The target is 1,4-dihydroxy-2-naphthoyl-CoA hydrolase from Thiocapsa.

Target sequence: MDPNRFAYTFSVRLHDTDAAGRLFFGHLFRHAHDAYEAFMAQAGLPLERLIREGELLLPLVHAEADYHRPLCQGDRVQISLAIEEIRTRSFAVGYRFETQDGTLAATAKTVHLQINRDGSPASCLSDGILDAIHPYTQNRPQ

Starting binder sequence: NDEEEEERILEFIERLDDKSGTIELRMILRKKKGEKEWEIKRVAATAIGDDEDVISSFAAEVQRLTESLLDYANKFEN

This is the structural model for those sequences.
Amino acid sequence: MDPNRFAYTFSVRLHDTDAAGRLFFGHLFRHAHDAYEAFMAQAGLPLERLIREGELLLPLVHAEADYHRPLCQGDRVQISLAIEEIRTRSFAVGYRFETQDGTLAATAKTVHLQINRDGSPASCLSDGILDAIHPYTQNRPQ
Amino acid sequence: NDEEEEERILEFIERLDDKSGTIELRMILRKKKGEKEWEIKRVAATAIGDDEDVISSFAAEVQRLTESLLDYANKFEN
Repeated sequence: MDPNRFAYTFSVRLHDTDAAGRLFFGHLFRHAHDAYEAFMAQAGLPLERLIREGELLLPLVHAEADYHRPLCQGDRVQISLAIEEIRTRSFAVGYRFETQDGTLAATAKTVHLQINRDGSPASCLSDGILDAIHPYTQNRPQ
Repeated sequence: NDEEEEERILEFIERLDDKSGTIELRMILRKKKGEKEWEIKRVAATAIGDDEDVISSFAAEVQRLTESLLDYANKFEN
């Protein structure tokens, strides 16, 4: 019902876990990235195509996560993705990781910077990027 | 005031510098009494600088650094 969110689901598999059966911390970001890839693809800008054929790149320049509860082998997890901030040349993506029982197990945030394919700074986010991410922005105009 | 549960907190504040720029990382670990291993409570990392080489290696370097710090804590901070 909230048009500003993108949903992605994964299950914690045994090879994702440490010896105690808990999701290894770095794999949280892997699953966040999978959600981000799926989001961009659904929005018409698959990252693979952008990297191969586009005139811009969207490297990661910030990542953070808070781990509230362990995610364990066999858990089904829904990631709710939203755009938390849009700046001149970058945007922030927020991720909420919820288990089936509604527990918020973790949150994450990534910031992606637009640069030109040759590595030089972009002047601003392209219209294609803005069109893809703007509908999922948490800030609501009045 | 008389808390009988005991836990330990470690905080790492690290900078990985090279010619092109800096990655700054902060990591908070927690170990509850009786547990064998440290667990991550929070991680945050930022690329500082505008050099393409730092930005292109950011994710890989952050992953390596966080893994190294956790491993260090589990080996040397029991």

All structures and effects described here come from a structure prediction model, and real binding may differ.

## Step 1: Position 52

The binder loop mutation E52G raised predicted affinity. Glu52 had only grazed target Ile115 and Gly119, and glycine made no lasting contact. Elsewhere, binder Arg30 gained a hydrogen bond to the backbone of target Tyr67. Glycine may have let the loop settle more easily, though the contacts do not establish this. The variant became the baseline.

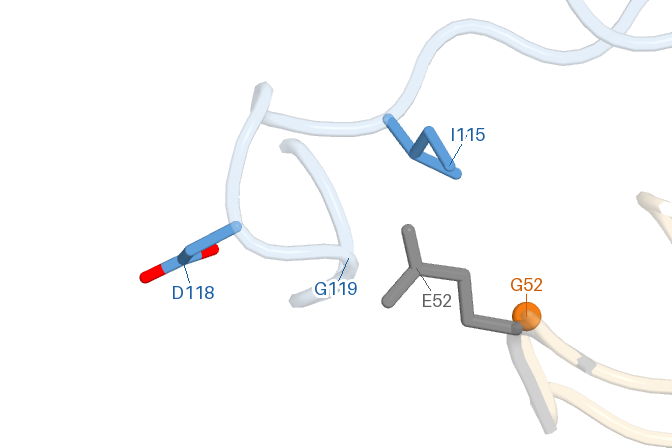
E52G near target Ile115, Asp118 and Gly119, with the old side chain gray, the new one orange and target residues blue. These views use one predicted model apiece and draw its polar contacts as dashes; some don't hold up in repeat predictions, and the text doesn't count them.

## Step 2: Positions 40, 41 and 58

With I40E, K41Y and F58H, predicted affinity fell sharply. In the binder's third strand, Ile40 had rested against target Phe25 and Tyr67, a greasy surface poorly suited to glutamate. Tyr41 kept the backbone hydrogen bond to target Tyr67, but in the binder's helix, His58 lost phenylalanine's contacts with target Leu60, Val61 and His62. The binder shifted, and the baseline was kept.

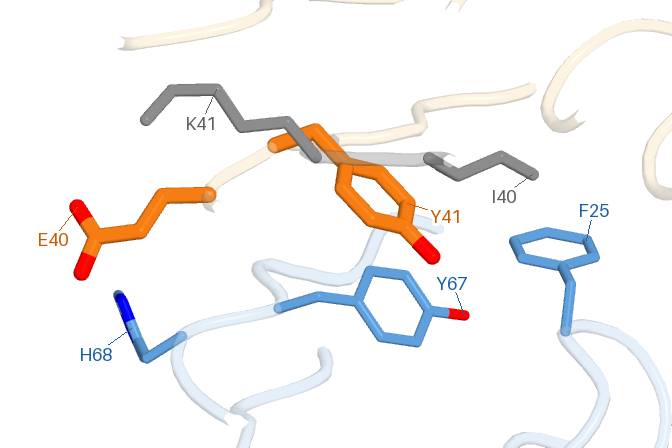
K41Y and I40E beside target Phe25, Tyr67 and His68.

## Step 3: Positions 40, 43 and 44

Combining I40Y, V43S and A44S caused a large fall in predicted affinity. Tyr40 touched target Tyr67 but no longer Phe25. Ser43 kept its backbone bond to target Ala65 while exchanging target Phe29 for Phe25, and Ser44 stayed against target Glu64. A small polar serine may cover aromatic rings less well than valine. None of these was retained.

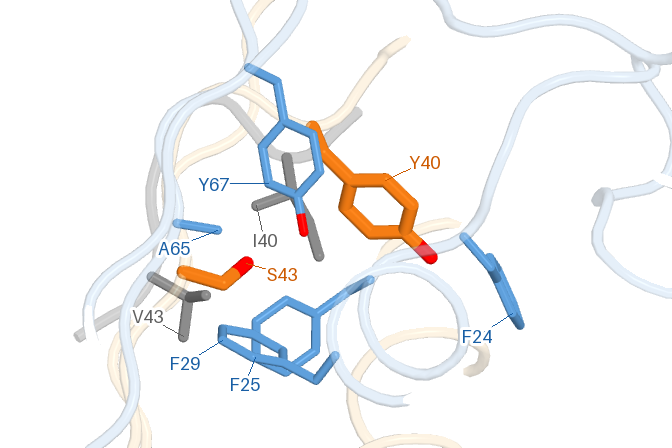
V43S and I40Y with target Phe25, Phe29, Ala65 and Tyr67.

## Step 4: Position 55

I55V left predicted affinity essentially unchanged. At the start of the binder's helix, isoleucine had reached target Pro59 and Val61, whereas the shorter valine made no persistent contact. Those contacts apparently contributed little. The baseline kept isoleucine.

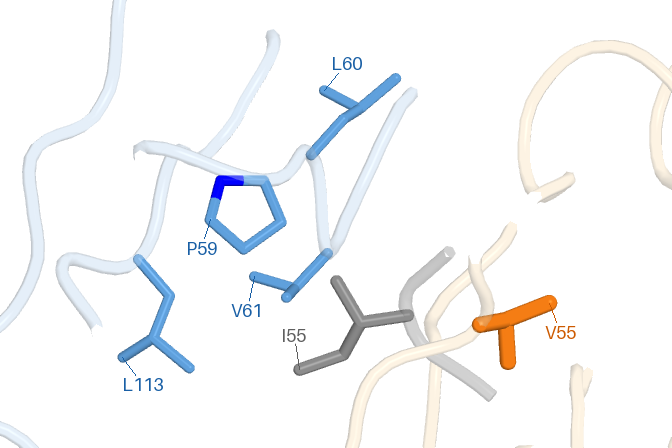
I55V near target Pro59, Leu60 and Val61.

## Step 5: Position 42

Predicted affinity dropped steeply with R42P. Binder Arg42 had formed salt bridges with target Glu64 and Asp66. Proline lost them, and the binder adopted a different orientation. Proline both removes the charge and fits poorly in a strand, so either effect could be responsible. Arginine stayed.

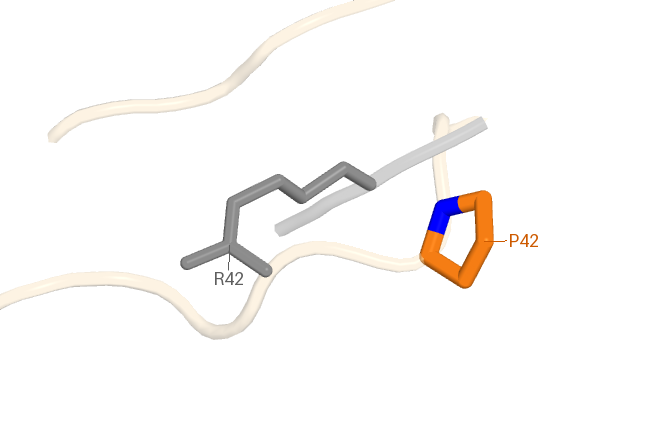
R42P, with the old binder laid onto the new pose and no target residue near enough to draw.

## Step 6: Positions 39, 44 and 58

E39K, A44Y and F58K together greatly lowered predicted affinity. The model could not place the binder reliably, leaving only the old contacts to interpret. Binder Glu39 had paired with target Arg22, which lysine would be expected to repel. Tyrosine added bulk beside target Glu64, and Lys58 put a charge where an aromatic ring had lain. The baseline stood.

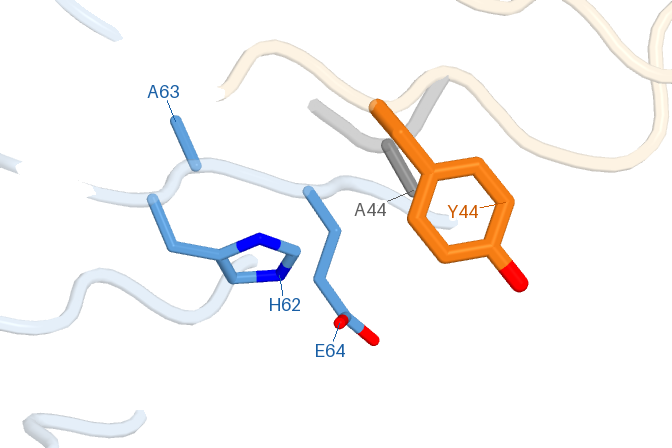
A44Y beside target His62, Ala63 and Glu64.

## Step 7: Position 42

R42D sent predicted affinity far below the baseline and was discarded. No dependable binding arrangement emerged. Aspartate put a negative charge where arginine had bridged target Glu64 and Asp66, probably turning attraction into repulsion. Together with the proline result, this suggested that arginine's salt bridges mattered.

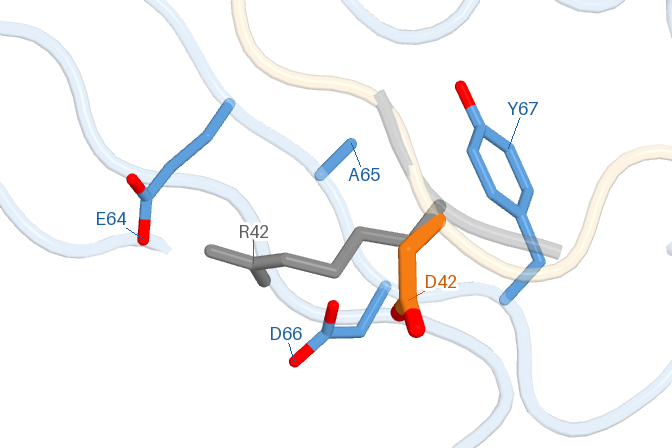
R42D with target Glu64, Ala65, Asp66 and Tyr67.

## Step 8: Positions 30, 42 and 45

Predicted affinity fell heavily under R30M, R42K and A45S, and the binder's placement became uncertain. Methionine could not replace Arg30's hydrogen bond to target Tyr67. Lys42 preserved the charge but lacked arginine's broad hydrogen-bonding group, while Ser45 altered a residue paired with target Ala63. All were dropped, without showing whether lysine alone would serve.

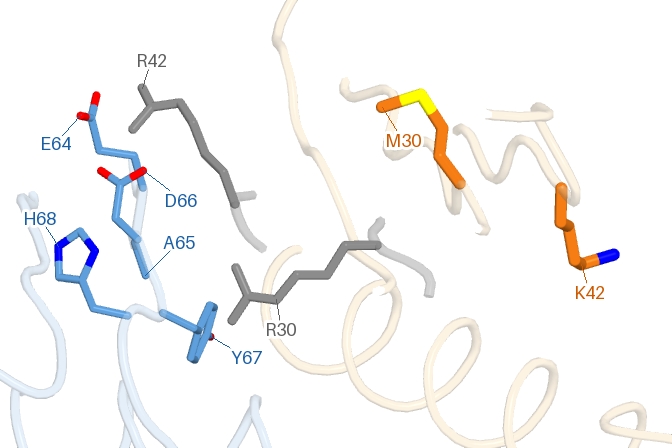
R42K and R30M near target Glu64, Asp66 and Tyr67, with the variant laid onto the earlier pose.

## Step 9: Positions 43, 46 and 55

The set V43F, T46M and I55M lowered predicted affinity substantially. Phe43 reached target Phe25 as well as Phe29, but Met46 lost threonine's hydrogen bond to target His62. Met55 turned toward target Phe29 and Leu60, and binder Phe58 lost its contacts. The larger side chains may have displaced the helix. The baseline was unchanged.

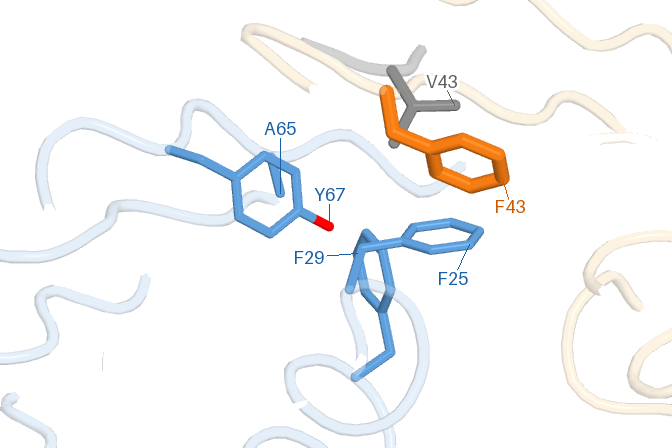
V43F among target Phe25, Phe29, Ala65 and Tyr67.

## Step 10: Positions 41, 45 and 67

K41R, A45P and E67Q reduced predicted affinity, though less severely. Arg41 gained a salt bridge with target Asp66, while Gln67, in the binder's helix, lost contact with target Phe25. Pro45 still showed backbone bonding to target His62 and Ala63, but proline has no amide hydrogen to donate and may have strained the strand. The set was not adopted.

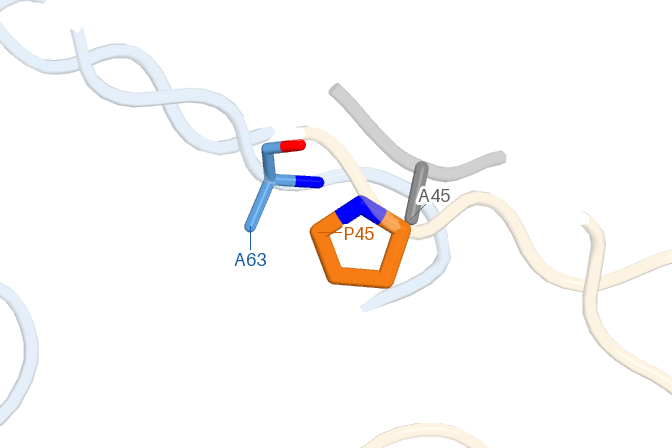
A45P beside target Ala63.

## Step 11: Positions 30, 58 and 67

A large fall in predicted affinity followed R30Q, F58Y and E67N. The shorter Gln30 lost the hydrogen bond to target Tyr67, and Asn67 only brushed target Phe25. Tyr58, although just a hydroxyl larger than phenylalanine, held none of its contacts with target Leu60, Val61 and His62. The baseline remained in place.

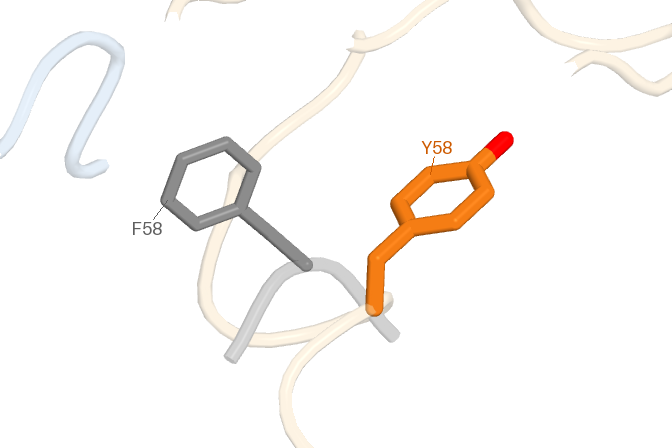
F58Y, with the old binder laid onto the new pose and no target residue within drawing range.

## Step 12: Positions 47, 55 and 58

With A47Y, I55V and F58Q, predicted affinity fell markedly. The binder moved, and Gln58 lost contact with the target. Tyr47 kept its backbone bond to target Val61 but not alanine's snug fit there, and Val55 only skimmed that residue. Since I55V alone had been neutral, the other mutations were the likelier causes. None was kept.

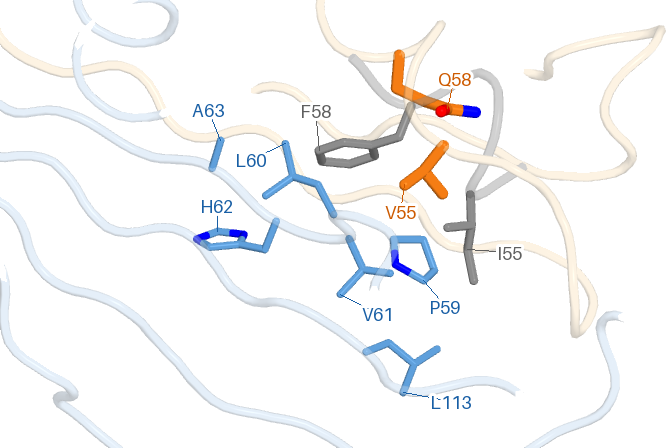
I55V and F58Q near target Pro59, Leu60, Val61 and His62.

## Step 13: Positions 32, 40 and 44

Predicted affinity rose with K32R, I40V and A44V. Binder loop residue 32 made no stable contact before or after, Val40 still lay against target Phe25 and Tyr67, and Val44 against target Glu64. Binder Met27 and Leu70 gained contact with target Phe25, while Arg30 lost its hydrogen bond and Val43 left target Phe29. Valine favors strand geometry and may have steadied the binder, but the contacts offer no clear explanation. This became the baseline.

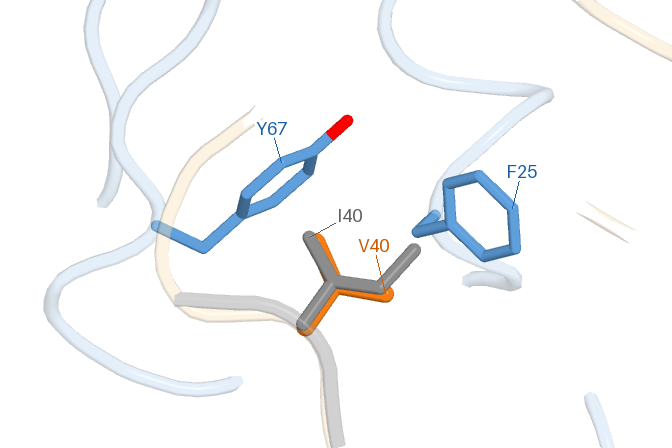
I40V against target Phe25 and Tyr67.

## Step 14: Positions 58, 67 and 70

The helix mutations F58I, E67V and L70V cut predicted affinity sharply. Ile58 touched target Phe29 instead of Leu60, Val61 and His62. Val67 lost target Phe24 and Phe25, and Val70 also lost Phe25. These branched residues were probably too short, and they suit helices less well. The baseline was retained.

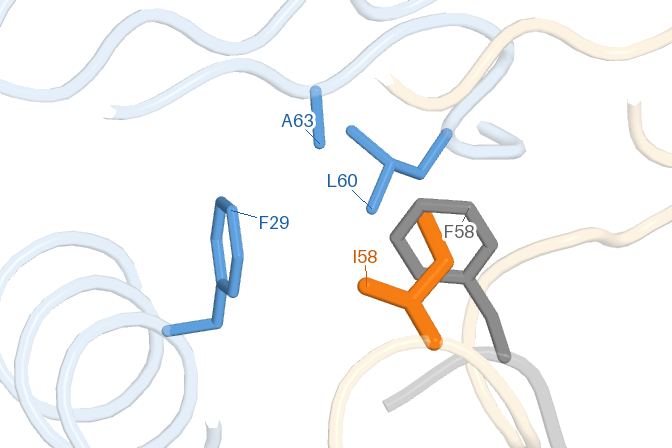
F58I with target Phe29, Leu60 and Ala63, the old binder laid onto the new pose.

## Step 15: Positions 42, 44 and 55

R42L, V44I and I55F brought a steep fall in predicted affinity. The model found no convincing placement. Leucine could not form arginine's salt bridges with target Glu64 and Asp66, consistent with earlier results at position 42, although added bulk at 44 and 55 may have contributed. All were discarded.

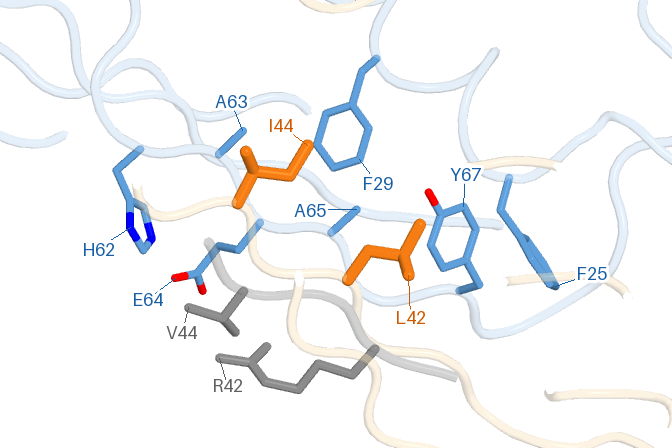
R42L and V44I with target Phe25, Phe29 and the strand around Glu64.

## Step 16: Positions 44, 51 and 67

Predicted affinity was far lower with V44I, D51I and E67P. Ile44 stayed against target Glu64, and Ile51 in the binder's loop gained contact with target Val61. However, Pro67 lost target Phe24 and Phe25, and binder Phe58 slid toward target Ala63. Proline may have distorted the helix. The baseline did not change.

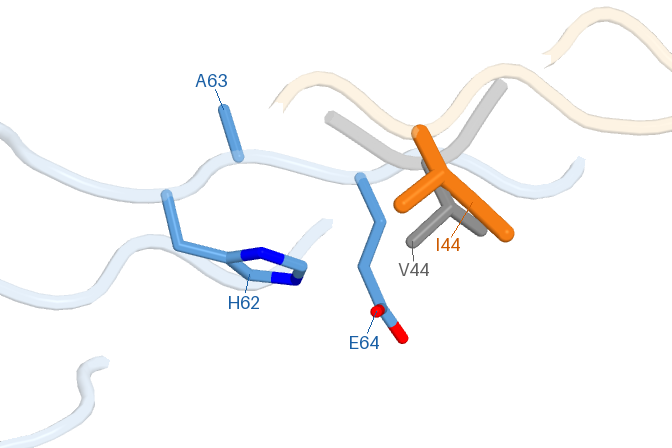
V44I beside target His62, Ala63 and Glu64.

## Step 17: Positions 40, 47 and 52

Under V40I, A47P and G52E, predicted affinity fell a long way. Ile40 kept valine's contacts. Pro47 lost the backbone hydrogen bond to target Val61, plausibly because it lacks an amide hydrogen. Glu52 lost a backbone bond to target Gly119 that glycine had formed in the current baseline. The binder shifted, and the set was dropped.

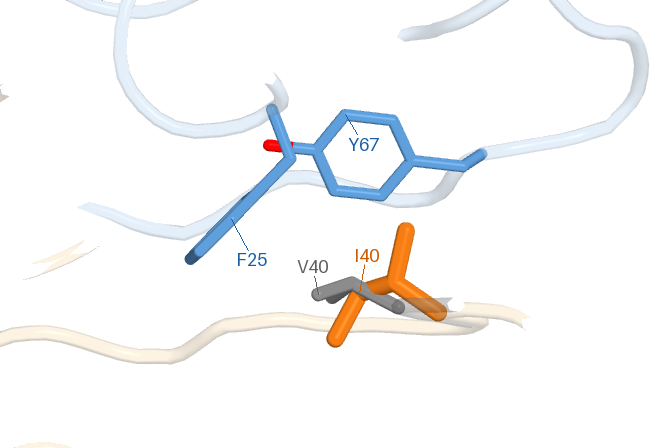
V40I against target Phe25 and Tyr67.

## Step 18: Positions 53, 54 and 55

D53V, V54D and I55V increased predicted affinity. Binder loop residues 53 and 54 had made no regular contact. Now Val53 grazed the target, Asp54 lay against target Pro59 and Leu60, and both Asp54 and Val55 hydrogen-bonded to the Leu60 backbone. As the binder shifted, Arg30 and Arg32 bonded to the backbones of target Tyr67 and His68, respectively, while Phe58 left target Leu60 and Val61. Because I55V alone had been neutral, the gain probably required the altered loop. This became the baseline.

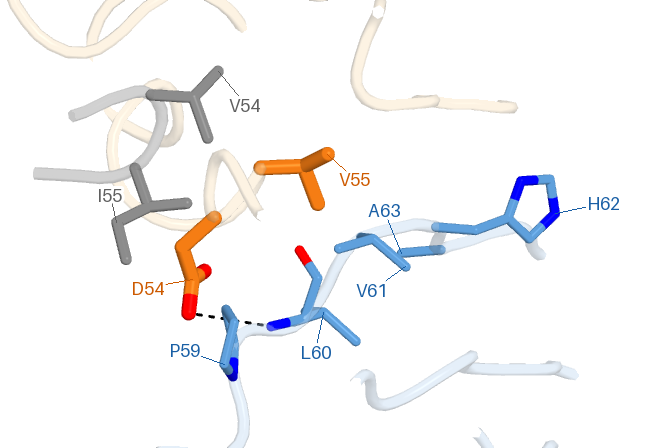
I55V and V54D near target Pro59, Leu60 and Val61, with the old binder laid onto the new pose.

## Step 19: Positions 32, 41 and 66

R32E, K41Y and T66I lowered predicted affinity greatly. Glu32 lost the hydrogen bond to target His68, as expected if a backbone carbonyl needed arginine as its donor. Tyr41 retained its backbone bond to target Tyr67, and Ile66, like threonine, touched target Phe25. The binder moved, losing its Arg30 hydrogen bond too, and the baseline stood.

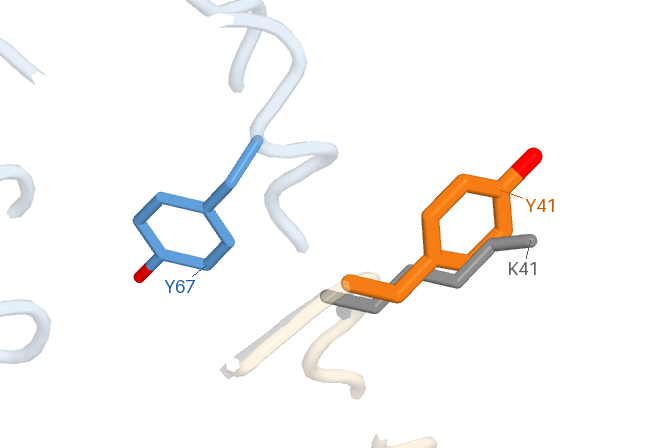
K41Y beside target Tyr67.

## The final design

The best design came from step 18 and carried K32R, I40V, A44V, E52G, D53V, V54D and I55V. Its predicted affinity was far above that of the start, and its interface was modelled with confidence.

Final binder sequence: NDEEEEERILEFIERLDDKSGTIELRMILRKRKGEKEWEVKRVVATAIGDDGVDVSSFAAEVQRLTESLLDYANKFEN

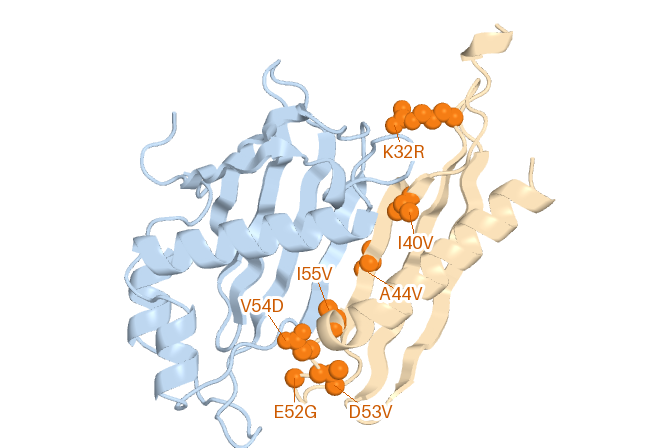
The final complex, with the target pale blue, the binder pale orange and side chains that differ from the start as orange spheres.

The predictions favor a binder strand whose residues 41, 43, 45 and 47 pair with the backbone of target Tyr67, Ala65, Ala63 and Val61. Binder Arg42 has the clearest support, facing target Glu64 and Asp66. Binder Glu39 complements target Arg22, and Thr46 supplies a hydrogen bond to target His62.

Nonpolar surface is favored over target Phe25 and Phe29, supplied by binder Val40 and Val43, with Met27, Val62 and Thr66 also covering Phe25. At the ends of the interface, the favored design uses Arg30 and Arg32 to reach the backbone of target Tyr67 and His68, and Asp54 and Val55 to engage target Leu60. It also keeps valine at 44 and glycine at 52.

The predictions argue against losing arginine at 42. Less directly, since these mutations came in groups, they disfavor proline in the pairing strand or helix, aromatic bulk at 43, 44 or 47, and negative charge at 32 or 40. Every variant replacing binder Phe58 also fell in predicted affinity, but that mutation was never isolated, and Phe58 made no steady target contact in the final design.